Scientist: The target is a bacterial rubrerythrin diiron-binding domain-containing protein: MLTGKEDLIQSLIEAYLMEKGTMDFYSHAAAKALNHDAGKMFGELSLWEHKHMDFIGYLYQSIHEDKDVIGFEEFTKKTDASVTEAGITVKDLEAKLEKHEFVDDIGALILALEIEGKSYSLYSKLAKSAVDTNAKVVFQEMSEQETKHIEYLKKIRQKLTEL

The starting binder is a nanobody: EVQLVESGGGVVQPGGSLRLSCAASGFTISKAGLDWYRQAAGIERELIASINTPGTTYYVDSVKGRFTISRDNSENTMYLQMNSLRAEDTGLYYCAAAVFRPGRTSDYWGQGTLVTVSS

Modelled complex:
């Protein structure tokens, strides 16, 4: 349960790492795309993830203004990603992204749906457990955005399988 | 009252450089998504660069490696450093801000500053 500022900050670090990894994945998929339309659509998803991180920064900055806290970057450096729950989750995702051998756009799409599904689950859980009203609203908004990404990916899949 | 005021536009030769500024008031830029858009004559505005609230940057391919978006939170100002300018960079440059509130985002735009790249 998210019950205090420290729990919320840790959740924001986890969310940031997830969104950054997803943005990088889509950028990679766009660069490697075999189908022009798929490449364009992956590029759009990368931009969506880039802007999606704004919600995370908004919440963090609101906490930052209530405390003498130096920057999001400094806080994430103090957390050893290799030993935290968020760091373990992100390392697992990074390994999948770096080692995933998708040979075509369909393979990239399958992994993308898995990633977006995990993001939806994360934000739904955070929204459900958040005590802070602003955090609850923001996490709910983020989970709804992941649903839109999943719907877009399904449209891409339908289009590619019809070719 | 949210306001965005661009400056730094002008006439420059191909290969030259310009630095655009976007001074913000009425909100804290570190709490907003910040964009530069470009509008060439007869074409819709296009996003060219973005810096999000954590500070991650995004560029479209046509400007990647030539343009750098940055912000100075102490001056509440966003910048676009434009190097190796080309004729196709000519256009009206807008700064834009996505200011977040729980459950919604409000978008604000500057008036635009003209960049002309010609010999």

Where do they meet?

Colleague: Every structure and binding outcome here is computed, not measured. The site is mostly helical, and I number each chain sequentially, without an antibody scheme. The binder's CDR2 loop lies against target His50, Met53 and Asp54. In CDR1, binder Asp35 forms a salt bridge with target Lys51, while CDR3 rests on target Phe55, Tyr58 and Val137.

Scientist: With that as our working design, does Gly33Arg in CDR1 leave binding better or worse?

Colleague: Neither; predicted binding is about equal. The glycine only grazes target Asp54. With arginine, the binder adopts a different pose, in which the new residue hydrogen-bonds to the backbone of target Ala33 and Leu34 and leans on His36. That arrangement brings no clear advantage, so the working design keeps glycine.

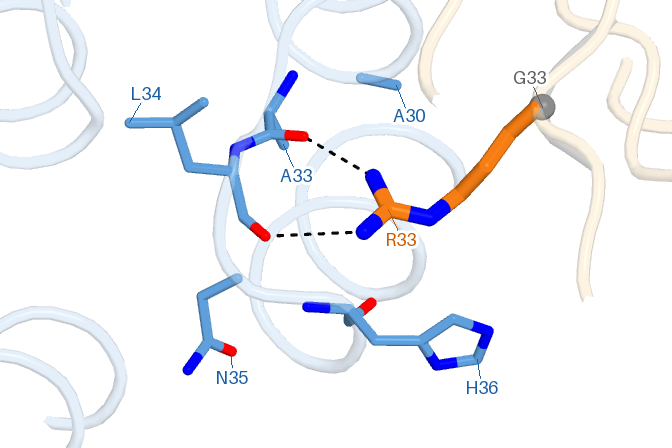
Gly33Arg with the old binder laid onto the new pose, showing the old residue in gray, the new one in orange, and target Ala33, Leu34 and His36 in blue. Throughout, dashed lines are the polar contacts of just the one model drawn; the discussion ignores those that don't recur across predictions.

Scientist: Is Gly103Ser, in CDR3, an improvement?

Colleague: Yes, a predicted improvement, and it becomes the working design. The glycine brushes target Val137 and the serine has no lasting contact, so local contacts don't explain the gain. Elsewhere, binder Thr53 gains a hydrogen bond to target Asp54 while leaving Gly57, and binder Tyr58 reaches target Ser46. The effect may be indirect.

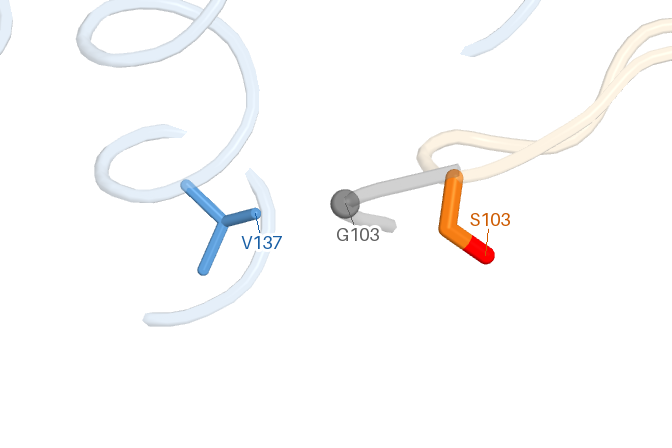
Gly103Ser beside target Val137.

Scientist: Does Asp35Thr in CDR1 damage the interface?

Colleague: Yes, binding is predicted to suffer badly. The aspartate pairs with target Lys51, whereas the mutant cannot be placed reliably on the target. Threonine is uncharged, so losing the salt bridge is the likely cause. Asp35 stays.

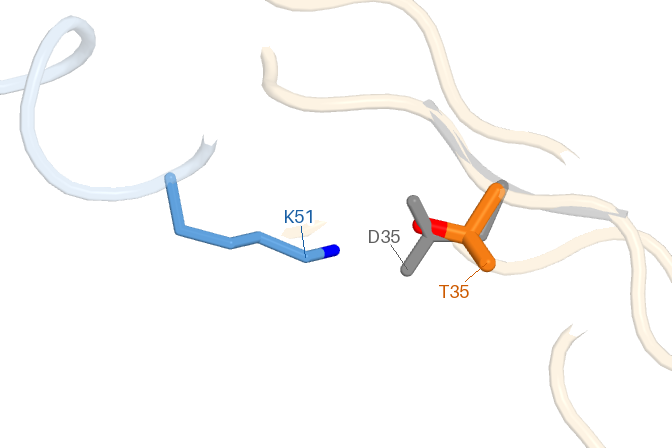
Asp35Thr laid onto the earlier pose, with target Lys51.

Scientist: Do Tyr58Arg in CDR2 and Phe100Pro in CDR3 together make a weaker binder?

Colleague: Yes, a far weaker one in the prediction. Binder Tyr58 lies against target Met23, Ser46, Leu47 and His50, and binder Phe100 against target Asp54, Phe55 and Tyr58. Without those rings, no dependable pose emerges. Arginine brings charge to a largely nonpolar patch, and proline restricts the backbone while covering less surface. Either could be responsible, and neither is kept.

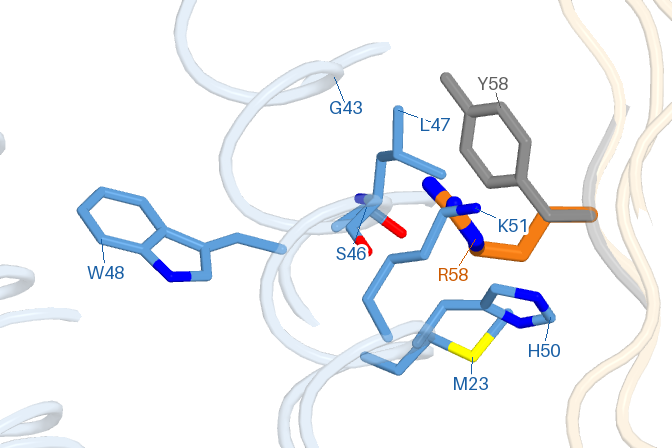
Tyr58Arg laid onto the earlier pose, with target Met23, Ser46, Leu47 and His50.

Scientist: Is binding preserved, improved or reduced after Gly33Ala?

Colleague: Sharply reduced, by prediction. Binder Gly33 sits just within reach of target Asp54, and the alanine mutant has no convincing placement. I infer that this pose leaves little room for a side chain, or needs glycine's backbone flexibility. That fits the arginine mutant, which holds its own but in a different pose. Glycine remains.

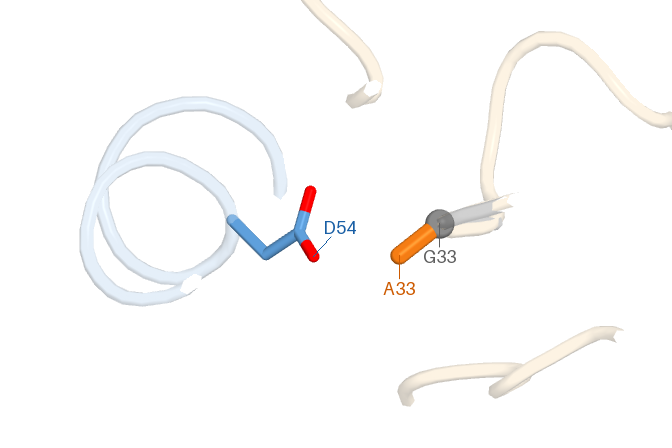
Gly33Ala laid onto the earlier pose, with target Asp54.

Scientist: Do Ala32Tyr in CDR1 and Pro54Phe in CDR2 give the target a stronger partner?

Colleague: Yes, a stronger predicted partner, and both join the working design. The proline touches target Tyr16, Met53 and Phe72. Phenylalanine keeps those and extends to Ile56, Gly57 and Val69, a hydrophobic surface that plausibly suits a large ring. Binder position 32 makes no stable contact before or after. Meanwhile, binder Asn52 loses a hydrogen bond to target His50, and binder Tyr58 leaves target Ser46. The contacts point to the phenylalanine, but the pair shares the credit.

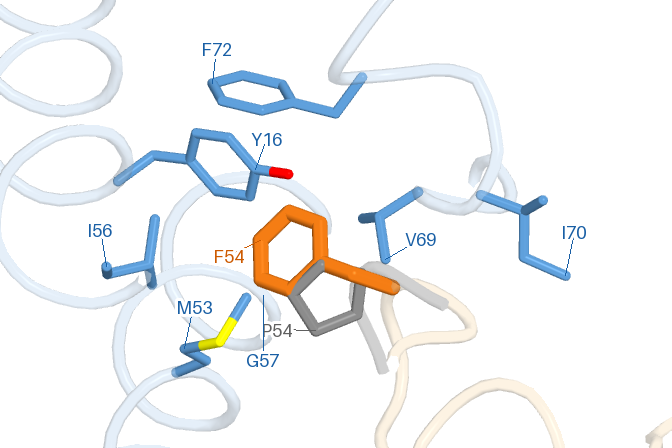
Pro54Phe among target Tyr16, Met53, Ile56, Gly57, Val69 and Phe72.

Scientist: Tell me whether Ser50Met in CDR2 leaves binding better or worse.

Colleague: Far worse, as modelled. The serine sits against target His50 and hydrogen-bonds to it, while the mutant has no trustworthy pose. Methionine lacks the hydroxyl and is much longer, so it probably both loses the bond and crowds the histidine. Serine stays.

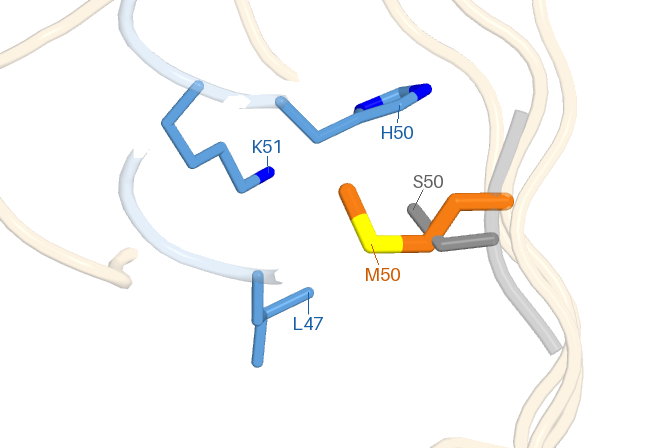
Ser50Met near target Leu47, His50 and Lys51.

Scientist: Does Arg101Lys in CDR3 represent an improvement?

Colleague: No; computed binding is neither better nor worse. The arginine skims target Phe55, and the lysine rests on target Tyr58. Both are long and positively charged, and neither forms a salt bridge with the target, which may be why the swap matters little. The working design keeps arginine.

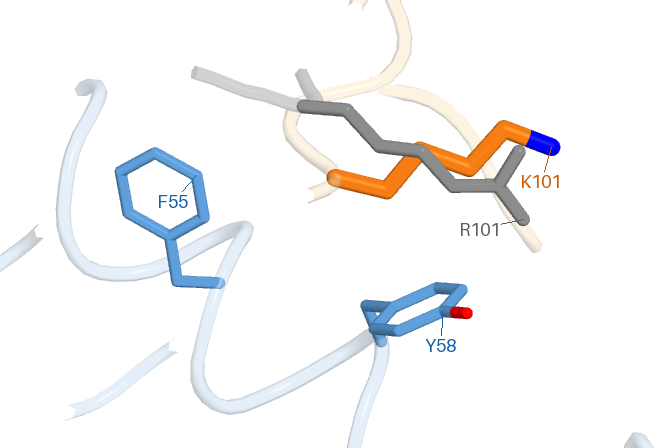
Arg101Lys beside target Phe55 and Tyr58.

Scientist: Would Lys31Arg in CDR1, together with Asn52Pro in CDR2, harm the interface?

Colleague: Yes, binding is expected to suffer greatly. Binder Lys31 forms a salt bridge with target Asp66, and binder Asn52 nestles against target His50, hydrogen-bonding to its backbone. The mutant finds no reliable position. Arginine preserves the charge, whereas proline cannot donate a hydrogen bond and may distort the loop. I suspect the proline, though this pair cannot settle it. Both are dropped.

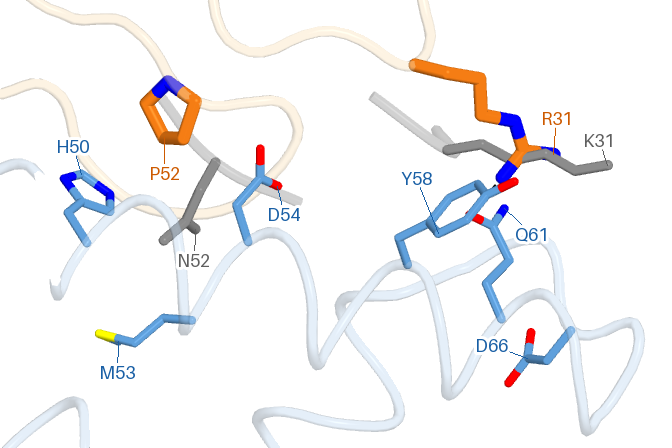
Asn52Pro and Lys31Arg with target His50, Met53, Asp54, Gln61 and Asp66.

Scientist: What about Phe100Tyr with Ser103Gly, both in CDR3: is binding preserved, improved or reduced?

Colleague: Improved, the prediction says, and this becomes the working design. Just before the change, binder Phe100 touches only target Tyr58. The tyrosine also covers target Phe55 and Val138 and hydrogen-bonds to Glu141, as suits a ring with a polar tip. Binder position 103, previously without a stable contact, is glycine again and bonds to target Glu141 through its backbone. The backbone of binder Gly33 also gains a bond to target Asp54. I can't divide the benefit between the mutations.

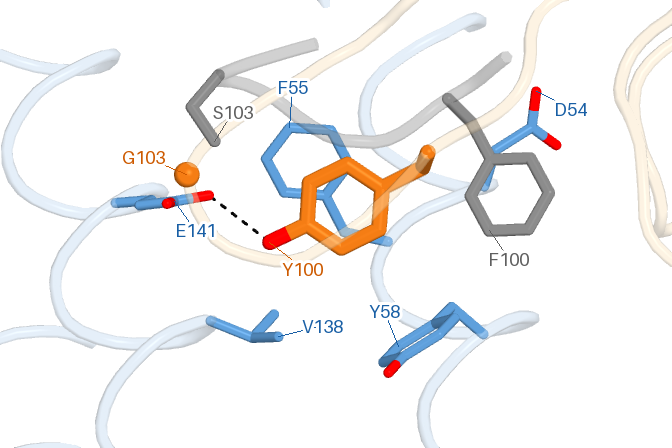
Phe100Tyr and Ser103Gly with target Phe55, Tyr58, Val138 and Glu141.

Scientist: Could you check whether Asp35Glu in CDR1 plus Thr56Leu in CDR2 makes a stronger partner?

Colleague: No, a much weaker one is predicted. Glutamate keeps the charge, yet the salt bridge with target Lys51 dwindles to a faint touch. Binder Thr56 lies on target Lys20 and Met23, while leucine only grazes Tyr16, Met53 and Glu73. Binder Ser50 also loses its packing against target His50, and binder Gly103 its bond to target Glu141. Side-chain length may matter as well as charge at position 35, but the leucine could also be shifting things. Neither carries forward.

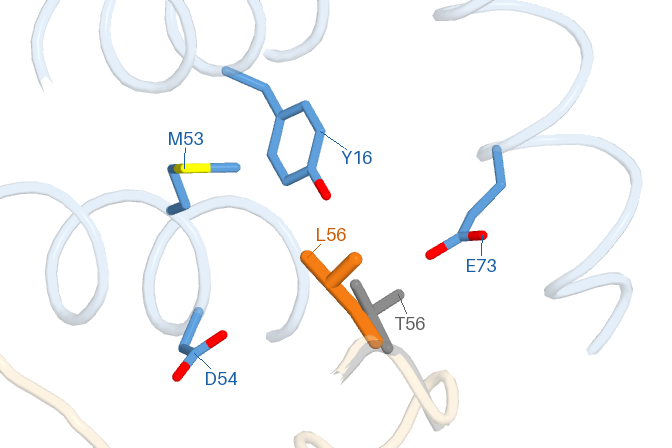
Thr56Leu with the old binder laid onto the new pose, near target Tyr16, Met53 and Glu73.

Scientist: Is binding better or worse with Lys31Arg and Ser50Thr?

Colleague: Much worse, by computation, so neither is adopted. Arginine retains the salt bridge with target Asp66 but not lysine's close packing. Threonine still touches target His50 but lacks serine's hydrogen bond, and a new backbone bond from binder Thr56 to that histidine doesn't compensate. Threonine's extra methyl may turn its hydroxyl away. Still, Lys31Arg appears in both this mutant and an earlier poor one, so I can't assume it is harmless.

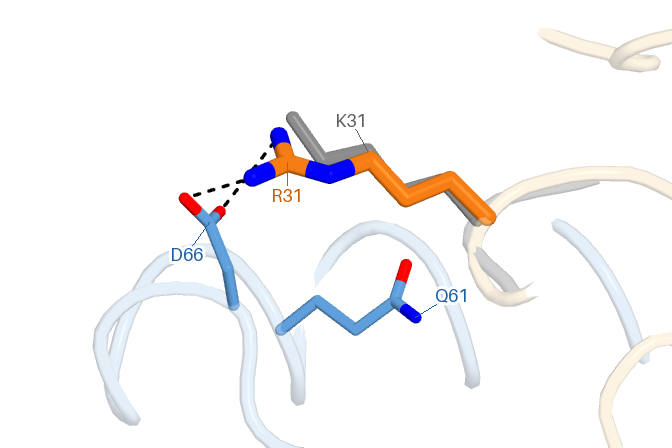
Lys31Arg beside target Gln61 and Asp66.

Scientist: Is the CDR3 mutant Tyr100Ile an improvement?

Colleague: No; predicted binding is about the same, and tyrosine stays. Isoleucine sits on target Asp54 and Phe55, giving up tyrosine's contacts with target Tyr58, Val138 and Glu141. The backbone bonds from binder Gly33 and Gly103 also go, while binder Phe54 picks up target Glu73. So those hydrogen bonds appear dispensable, and hydrophobic packing near target Phe55 may be enough.

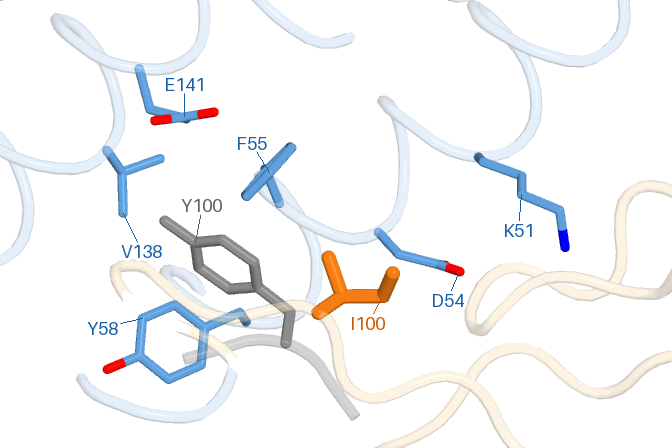
Tyr100Ile with target Asp54, Phe55, Tyr58, Val138 and Glu141.

Scientist: Do Ser30Lys and Lys31Tyr, both in CDR1, damage the interface?

Colleague: Yes, modelled binding suffers. Binder Ser30 touches target Asp68 and makes a backbone hydrogen bond to Gln61, while lysine there holds on to nothing. Tyrosine at binder position 31 rests on target Gln61 but forfeits the salt bridge with Asp66. A positive charge one position earlier apparently doesn't substitute. The working design is unchanged.

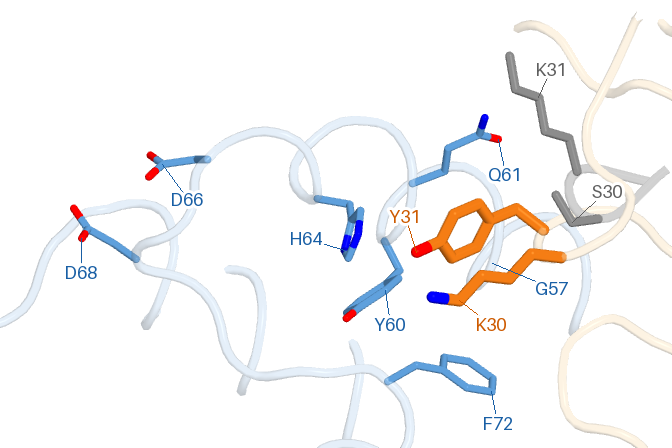
Lys31Tyr and Ser30Lys near target Gln61, Asp66 and Asp68.

Scientist: I wonder whether Ser50Asp with Phe54Asn, both in CDR2, makes a weaker binder.

Colleague: Yes, far weaker by prediction, with no credible pose. Aspartate puts a charge where serine bonds to target His50. Asparagine puts a small polar group where phenylalanine covers the hydrophobic patch around target Met53, Ile56 and Phe72. Either could be costly, and both are left out.

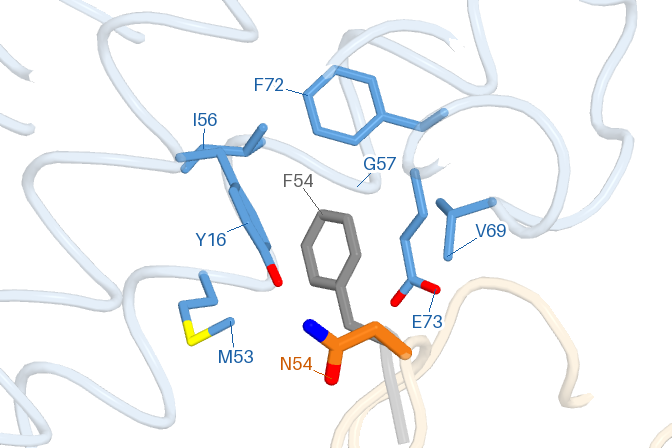
Phe54Asn laid onto the earlier pose, with target Tyr16, Met53, Ile56, Val69 and Phe72.

Scientist: Following Lys31Gly and Phe54Ile, is binding preserved, improved or reduced?

Colleague: Greatly reduced in the prediction, and the mutant's placement is uncertain. Glycine cannot form the salt bridge with target Asp66. Isoleucine is hydrophobic, but may be too short to span target Tyr16, Val69 and Phe72 as the ring does. Their effects can't be separated, and neither is kept.

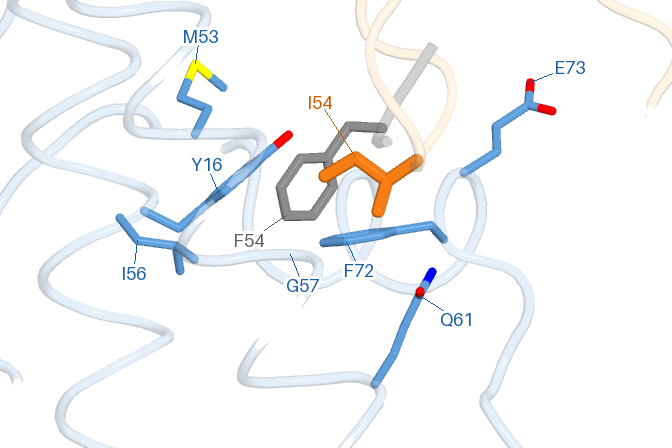
Phe54Ile among target Tyr16, Met53, Ile56 and Phe72.

Scientist: Does Asn52Gly in CDR2 give the target a stronger partner?

Colleague: No, a far weaker one is expected. The asparagine presses against target His50 and bonds to its backbone, and without that side chain there is no reliable pose. This mutation comes alone, so the loss belongs to position 52. The asparagine probably anchors or shapes the loop, which also fits the proline mutant. It stays.

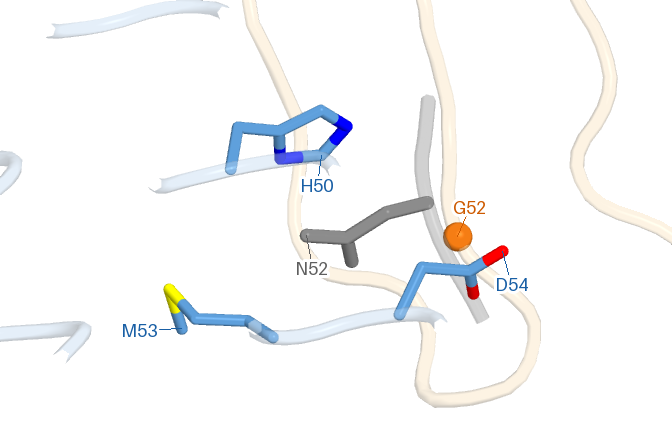
Asn52Gly near target His50, Met53 and Asp54.

Scientist: Which design comes out best overall?

Colleague: The working design carrying Ala32Tyr, Pro54Phe and Phe100Tyr, with position 103 back at glycine: EVQLVESGGGVVQPGGSLRLSCAASGFTISKYGLDWYRQAAGIERELIASINTFGTTYYVDSVKGRFTISRDNSENTMYLQMNSLRAEDTGLYYCAAAVYRPGRTSDYWGQGTLVTVSS

It is predicted to bind far better than the start, and its interface is modelled with confidence.

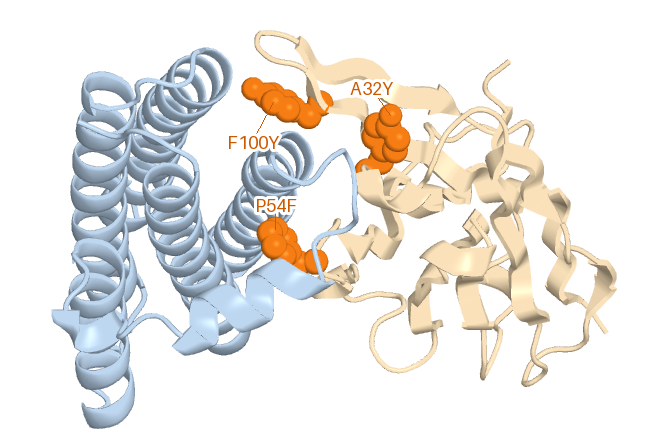
The final complex, with the target pale blue, the binder pale orange and the side chains that differ from the start as orange spheres.

Scientist: So what does this target want from a binder?

Colleague: The predictions favor a closely fitted polar center: binder Asp35 paired with target Lys51, binder Ser50 and Asn52 bonded to target His50, and binder Gly33 leaving room beside target Asp54. Around it, they favor a large aromatic residue at binder position 54 for the patch around target Met53 and Phe72, tyrosine at binder position 58 over target Leu47, and binder Lys31 facing target Asp66, although those preferences rest on paired mutations. Binder position 100 accepts tyrosine or isoleucine against target Phe55, and position 101 accepts arginine or lysine.

They argue against removing the salt bridges, shrinking the ring at binder position 54, or putting proline at 52 or 100. Above all, avoid disturbing the polar center, where even an added methyl group can sharply reduce predicted binding.